Biochemist: The target is a CoA-binding domain-containing protein from Desulfobotulus, possibly just one domain of it: MGKGRILKSDGDIQLALKNAKTIAVLGMSPKEERDSNRVGKYMMAAGYDLIPVNPAKGEILGLAVQEKIEDLEPGSVDILDVFRKSEDVAGHVDGAIALKPKLVWMQLGVENMEAAERLMEAGIDVIMDKCIKVEHARLVV

The starting binder is a nanobody, numbered sequentially along its chain: QVQLQESGGGLVQAGGSLRLSCAASGSIFKNYVAGWYRQAPGKQREFVAISSRSRTLYAGSVKGRFTISRDNAKNTVYLQMNSLEPEDTAVYYCNVFDIRGFYWGQGTQVTVSA

Predicted starting complex, target first:
């Protein structure tokens, strides 16, 4: 049983994207102009099943919004896609470990090495400071 | 590059039906996502329905009454609206997006009278 890694090579990132089916989007906004909404729409068009996570109740794109990642069934998510400020990521690490995604993806401008080290110690791969839409368009399409 | 043209709006009495059409011109990737949104006076634009290759999703307020569909041969997206209520009165916008862009139509007015 090995530790997780920070995925940096194009091959590792490509494989993670091609093998994933379900993406939980932590911090997904219902507002059409926000990056988390636009990126979510892109990933839906790319064929992924999305789970929006946002403290507000309701729906985003007809999908029921989950209040927090702790409400998701462990093992049900391949990628946890994080739209949170870098300083706020640490507050989600315990929930992410309990969720057991294969990969935690911190979006562009989101980077937290202490959180990444805790995730890797728990066997979860990490990507930081990259836009999942940009990497998918570059590596998979 | 992609232009969207909505049609089929109009005035209808409560309980009635309308079918909206959205014709897309230009090049769109095969795996595009199509949707309908609406904006009532004084309100923010809200999601109505979305159709991707694998999924069709509806706002809770229209589920069971509205049906999104599409004809890929004609590059046309439809919204069948049944059991219309005055609360459905709004400008309805077609939206199409793919991995390269987001495209909006100009909107078509739907007015449902009591």
């Amino acid at each position: 049983m090995g530790k997780g890694r920070i995925l940096k090579s194009d091959g590792d990132i490509q494989l993670a994207l091609k093998n994933a089916k379900t993406i939980a989007v932590l911090g997904m906004s219902p507002k059409e102009e926000r990056d988390s909404n636009r990126v979510g729409k892109y990933m839906m068009a790319a064929g992924y099943d999305l789970i929006p996570v946002n403290p507000a109740k309701g729906e985003i794109l007809g999908l029921a919004v989950q209040e927090k990642i702790e409400d998701l069934e462990p093992g049900s998510v391949d990628i946890l896609d994080v739209f949170r400020k870098s300083e706020d990521v640490a507050g989600h690490v315990d929930g992410a470990i309990a969720l057991k995604p294969k990969l935690v993806w911190m979006q562009l401008g989101v980077e937290n090495m202490e959180a990444a080290e805790r995730l890797m110690e728990a066997g979860i791969d990490v990507i930081m400071d990259k836009c999942i839409k940009v990497e998918h368009a570059r590596l998979v399409v | 590059q992609v232009q969207l043209q909505e049609s089929g709006g109009g005035l209808v009495q409560a309980g009635g039906s309308l079918r909206l059409s959205c014709a897309a011109s230009g090049s769109i990737f095969k795996n595009y996502v199509a949707g309908w949104y609406r904006q009532a006076p004084g309100k923010q634009r809200e999601f109505v329905a979305i159709s991707s290759r694998s999924r069709t999703l509806y706002a809770g307020s229209v589920k069971g009454r509205f049906t999104i569909s599409r004809d890929n041969a004609k590059n046309t997206v439809y919204l069948q609206m049944n059991s219309l209520e005055p609360e459905d009165t709004a400008v309805y916008y077609c939206n199409v997006f793919d991995i390269r862009g987001f495209y909006w139509g100009q909107g078509t007015q739907v007015t449902v009278s009591a």

How does it sit?

Structural biologist: Every structure and every effect on binding here is computed by a model, not measured. The binder's CDR3 residues F97, I99 and F102 rest against the target's R38, K41, Y42, A45 and V141. Its framework surrounds target E32 and reaches L61, while its R55 forms a salt bridge with target D49.

Biochemist: What happens with N31L and N95R together?

Structural biologist: That variant comes out behind the start in the prediction. Binder N31, in CDR1, and N95, in CDR3, only graze target A45 and K41, respectively. After the mutations the model cannot place the binder reliably. Arginine might be repelled by K41, but the two effects cannot be separated.

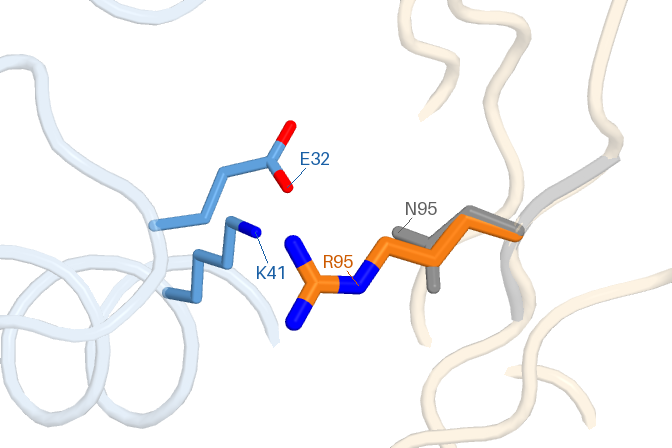
N95R near target E32 and K41, with the variant laid onto the earlier pose, the old side chain gray, the new one orange and target residues blue. In every panel, a dashed line is a polar contact in that particular model; the text follows the consensus of the predictions, so the two can differ.

Biochemist: And F97Y, in CDR3?

Structural biologist: Predicted binding is weaker. The phenylalanine lies against target K41 and A45, whereas the tyrosine variant has no dependable pose. Perhaps the added hydroxyl finds neither room nor a hydrogen-bond partner.

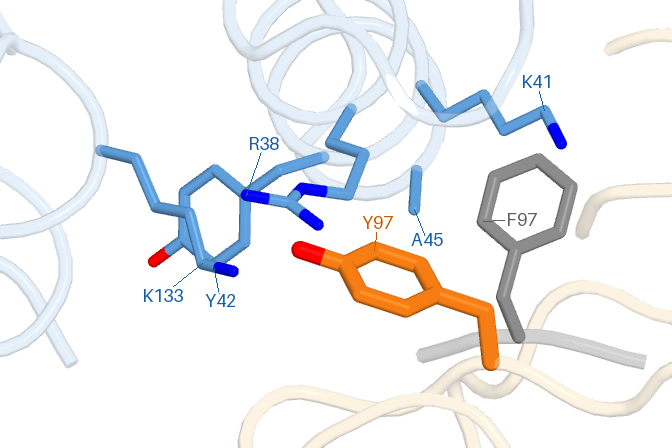
F97Y with target R38, K41, Y42, A45 and K133.

Biochemist: How about V33F with R53A?

Structural biologist: Predicted affinity is far higher, and this becomes the incumbent. The binder repositions: CDR1 residue 33 leaves target A45 and, as phenylalanine, packs against Y42 and A137. In CDR2, R53 has no lasting contact, and its alanine replacement just brushes target R38. The ring offers more nonpolar surface, and losing arginine may ease the approach to a positive patch. Either could matter.

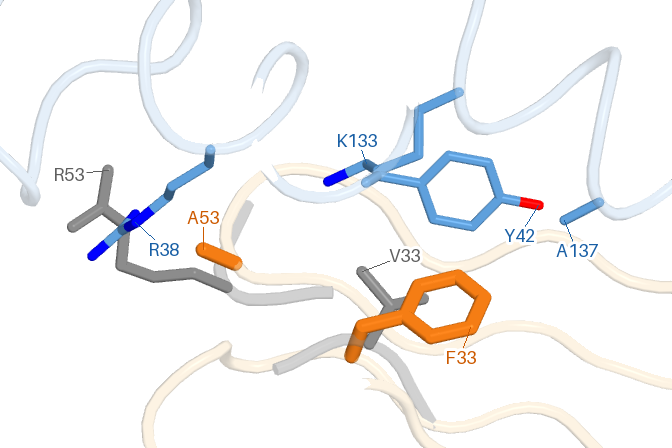
V33F and R53A with target R38, Y42, K133 and A137, the old binder laid onto the new pose.

Biochemist: What do I50L and D98F do on that background?

Structural biologist: They are predicted to impair binding. In CDR2, I50 packs against target A137 and R138, but leucine merely skims M44 in an altered pose. CDR3 residue 98 hardly meets target A45 in either form. Binder R55 gains a salt bridge to target D49, which apparently does not make up for the disruption.

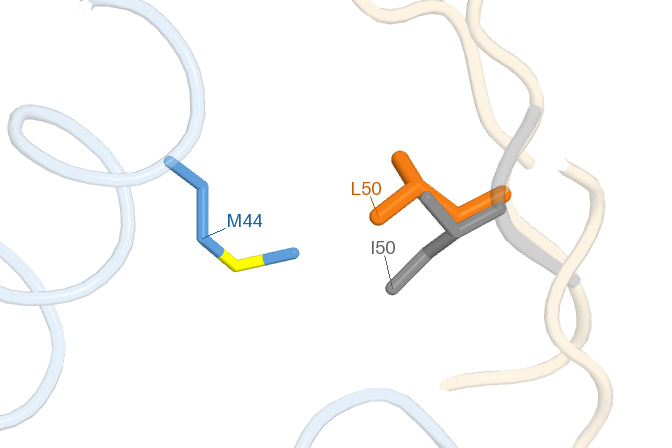
I50L with target M44, the old binder laid onto the new pose.

Biochemist: What about G101L?

Structural biologist: It underperforms badly in silico. This CDR3 glycine sits at the edge of target A45, and with leucine no convincing pose emerges. The loop may need glycine's backbone freedom, or lack room for a side chain.

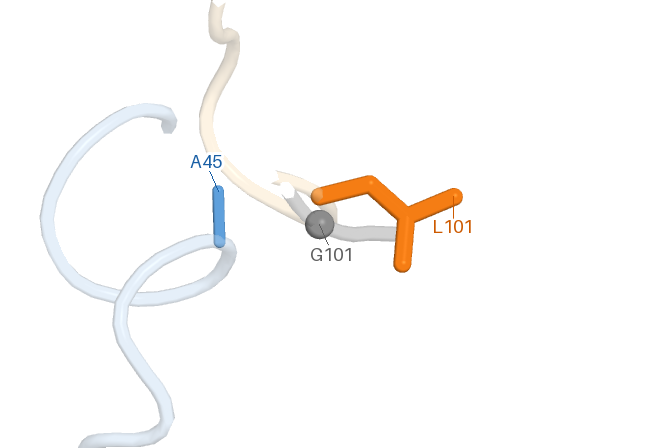
G101L near target A45, the variant laid onto the earlier pose.

Biochemist: And I99A?

Structural biologist: Predicted binding is much weaker. Binder I99 packs against target M44, a natural hydrophobic pairing, and with alanine the placement becomes uncertain. I infer that this incumbent relies on that contact.

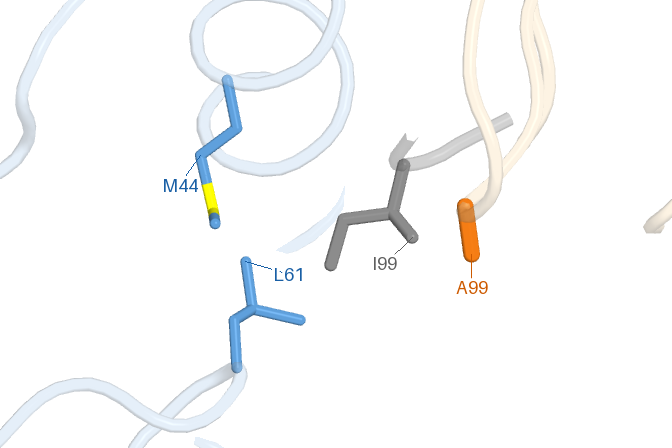
I99A near target M44 and L61, the variant laid onto the earlier pose.

Biochemist: Suppose I99A comes with R100Y?

Structural biologist: That pair falls far behind the incumbent in the prediction. Binder R100 has no persistent target contact, and tyrosine there does not rescue the shortened residue 99: the pose is again unresolved.

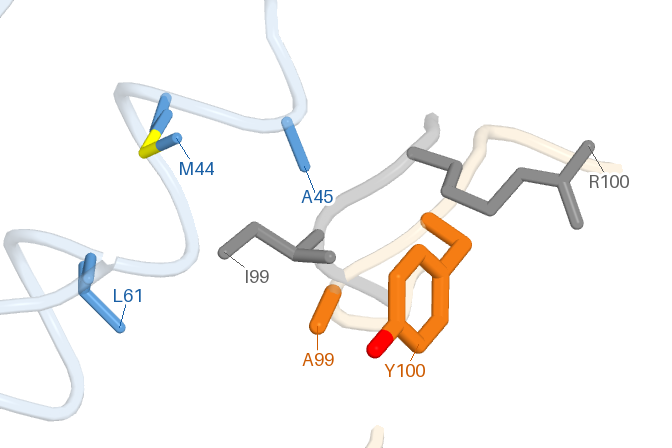
I99A and R100Y with target M44, A45 and L61.

Biochemist: What does D98F do alone?

Structural biologist: Predicted affinity is much lower. The binder shifts, yet phenylalanine, like aspartate, only grazes target A45. The contacts don't explain the loss, though aspartate may help shape CDR3.

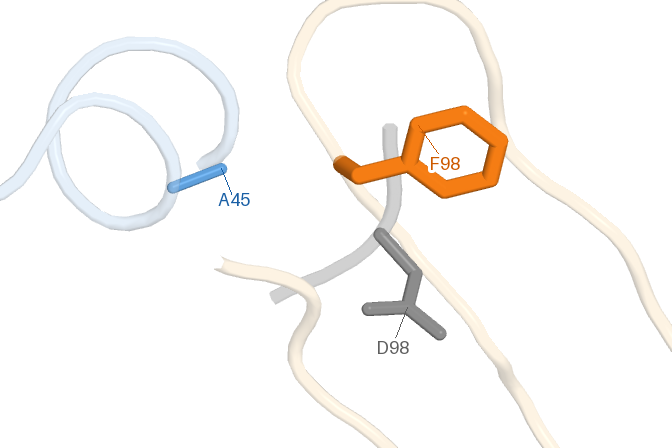
D98F with target A45.

Biochemist: How do Y32E and G101D fare?

Structural biologist: They are predicted to impair binding severely. In CDR1, Y32 lies against target R38, while G101 borders A45. With both acidic, the model finds no settled arrangement. Glutamate could in principle pair with R38, but this variant gives up both an aromatic contact and the glycine, and either loss could be responsible.

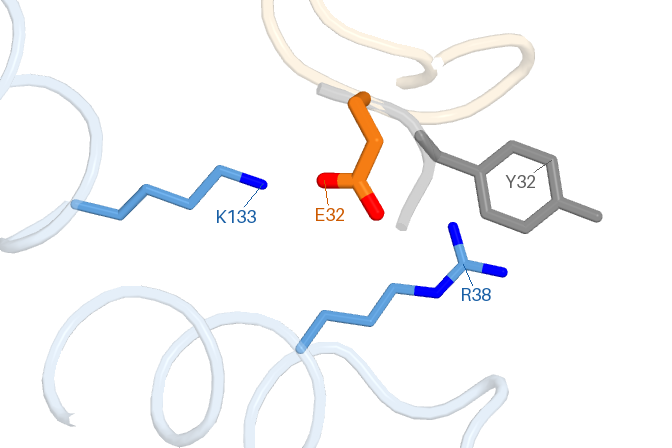
Y32E with target R38 and K133.

Biochemist: And S52D with A53D, in CDR2?

Structural biologist: This variant outperforms the incumbent in silico and replaces it. Serine and alanine scarcely reach target K133 and R38. After a shift in pose, D52 forms a salt bridge with K133, and D53 both packs against R38 and pairs with its charge. Charge complementarity is the likely reason, though the shares are unknown.

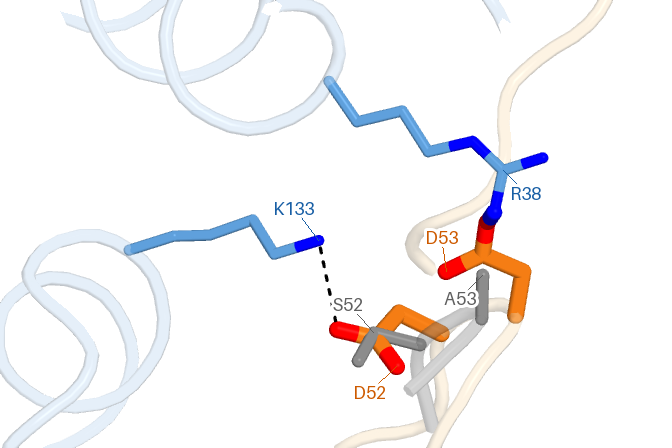
S52D and A53D with target R38 and K133.

Biochemist: What follows from D53G and I99V?

Structural biologist: Predicted binding is far weaker. Glycine gives up the salt bridge to target R38, and the shorter valine meets K41 instead of M44. Binder F97 also loses target K41 and A45, although F33 gains K133. With two regions disturbed, neither mutation can take the blame alone.

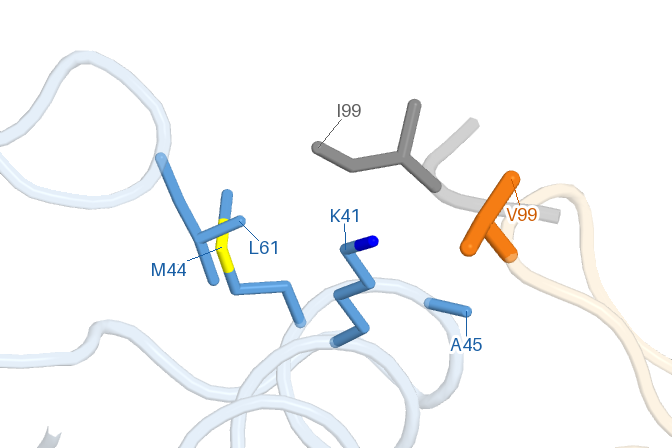
I99V with target K41, M44, A45 and L61.

Biochemist: What about D98S?

Structural biologist: It comes out behind in the prediction. Residue 98 still has only a glancing contact with target A45, but the binder moves. Its F33 trades target A137 for K41 and A45, F47 gains A137, F97 loses K41, and the D53 bridge to R38 breaks. Since both a small and a large replacement do worse, aspartate may support the pose indirectly.

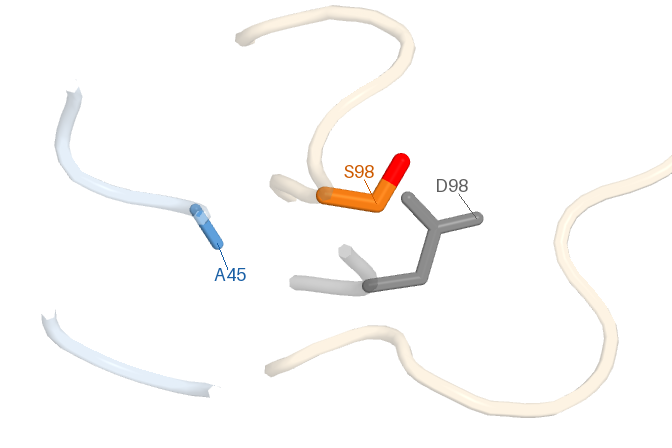
D98S with target A45.

Biochemist: And L57Y, in CDR2?

Structural biologist: Predicted affinity is higher, so it is carried forward. Leucine barely reaches target V134 and R138, while tyrosine packs against K133 and V134, plausibly because its longer, flat side chain spans the gap. The pose adjusts too: binder F33 moves from target A137 to K41, F47 gains A137 and I50 gains Y42, while F97 loses K41 and F102 loses Y42.

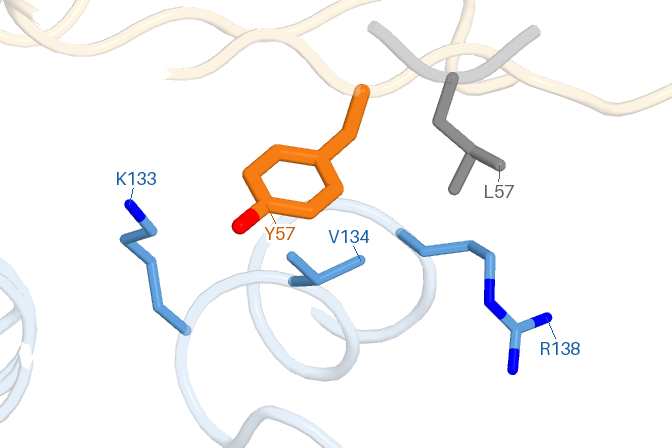
L57Y with target K133, V134 and R138.

Biochemist: How about D53A with F97I?

Structural biologist: The pair is predicted to improve binding and becomes the incumbent. Alanine surrenders the salt bridge to target R38, and isoleucine keeps Y42 but not A45. Meanwhile binder F33 gains target R38 and K133, F102 regains Y42, and I50 loses Y42 and A137. Smaller side chains may let the neighboring rings settle in, though neither mutation is isolated. The R38 bridge appears dispensable here.

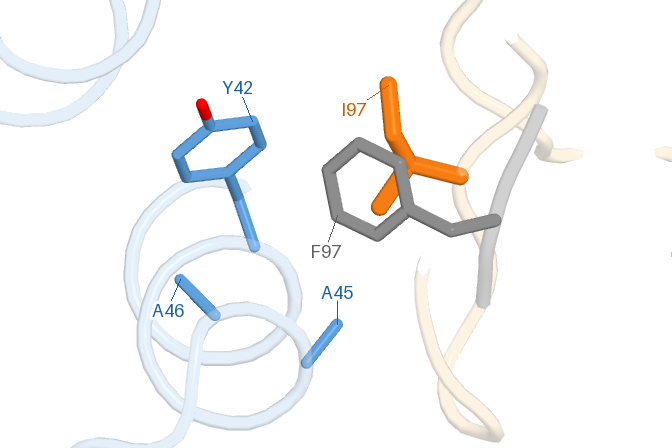
F97I with target Y42, A45 and A46.

Biochemist: And S54T with I99A?

Structural biologist: Predicted binding is about the same, so the incumbent stays. In CDR2, S54 has no regular partner, whereas threonine hydrogen-bonds to target R38 and packs against it. Alanine loses the contacts I99 makes with target K41 and M44. The gain may offset the loss, or this design may depend less on I99.

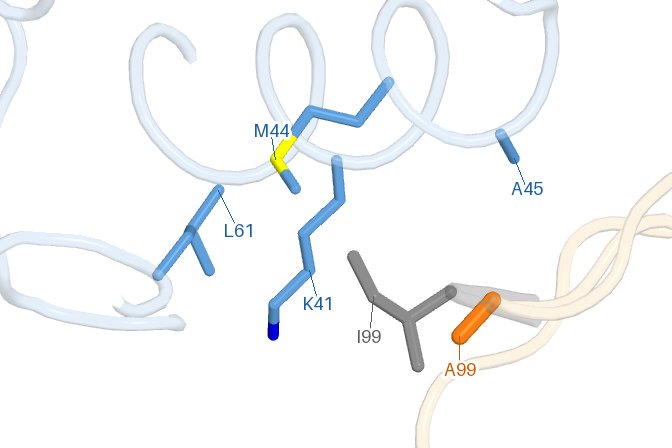
I99A with target K41, M44, A45 and L61.

Biochemist: Which design is best overall?

Structural biologist: The one carrying V33F, S52D, R53A, L57Y and F97I, which comes out far ahead of the start in the prediction, with a confidently modelled interface: QVQLQESGGGLVQAGGSLRLSCAASGSIFKNYFAGWYRQAPGKQREFVAISDASRTYYAGSVKGRFTISRDNAKNTVYLQMNSLEPEDTAVYYCNVIDIRGFYWGQGTQVTVSA

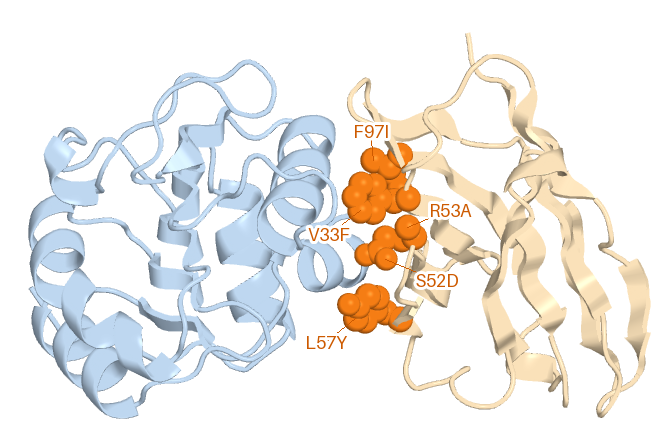
The whole final complex, with the target pale blue, the binder pale orange and side chains that differ from the start as orange spheres.

Biochemist: So what does this target want from a binder?

Structural biologist: The predictions favor aromatic and aliphatic packing across a mostly helical face, supported by salt bridges. Binder F33 lies against target R38, Y42 and K133, and Y57 covers V134. In CDR3, branched I97 meets target Y42, I99 meets K41 and M44, and F102 spans Y42, A45, A46 and V141. Framework Y37, F47 and W104 together cover target A137, R138 and V141, with Y37 hydrogen-bonding to the A137 backbone. Acidic D52 pairs with target K133, and basic R55 with D35, while alanine suffices at binder position 53.

They disfavor replacing binder D98 or G101, although both make little contact, and shortening I99 is costly except in the one variant that also carries S54T. Tyrosine at 97 fares poorly in the starting design. Extra salt bridges alone do not assure stronger predicted binding, so each needs weighing against the packing around it.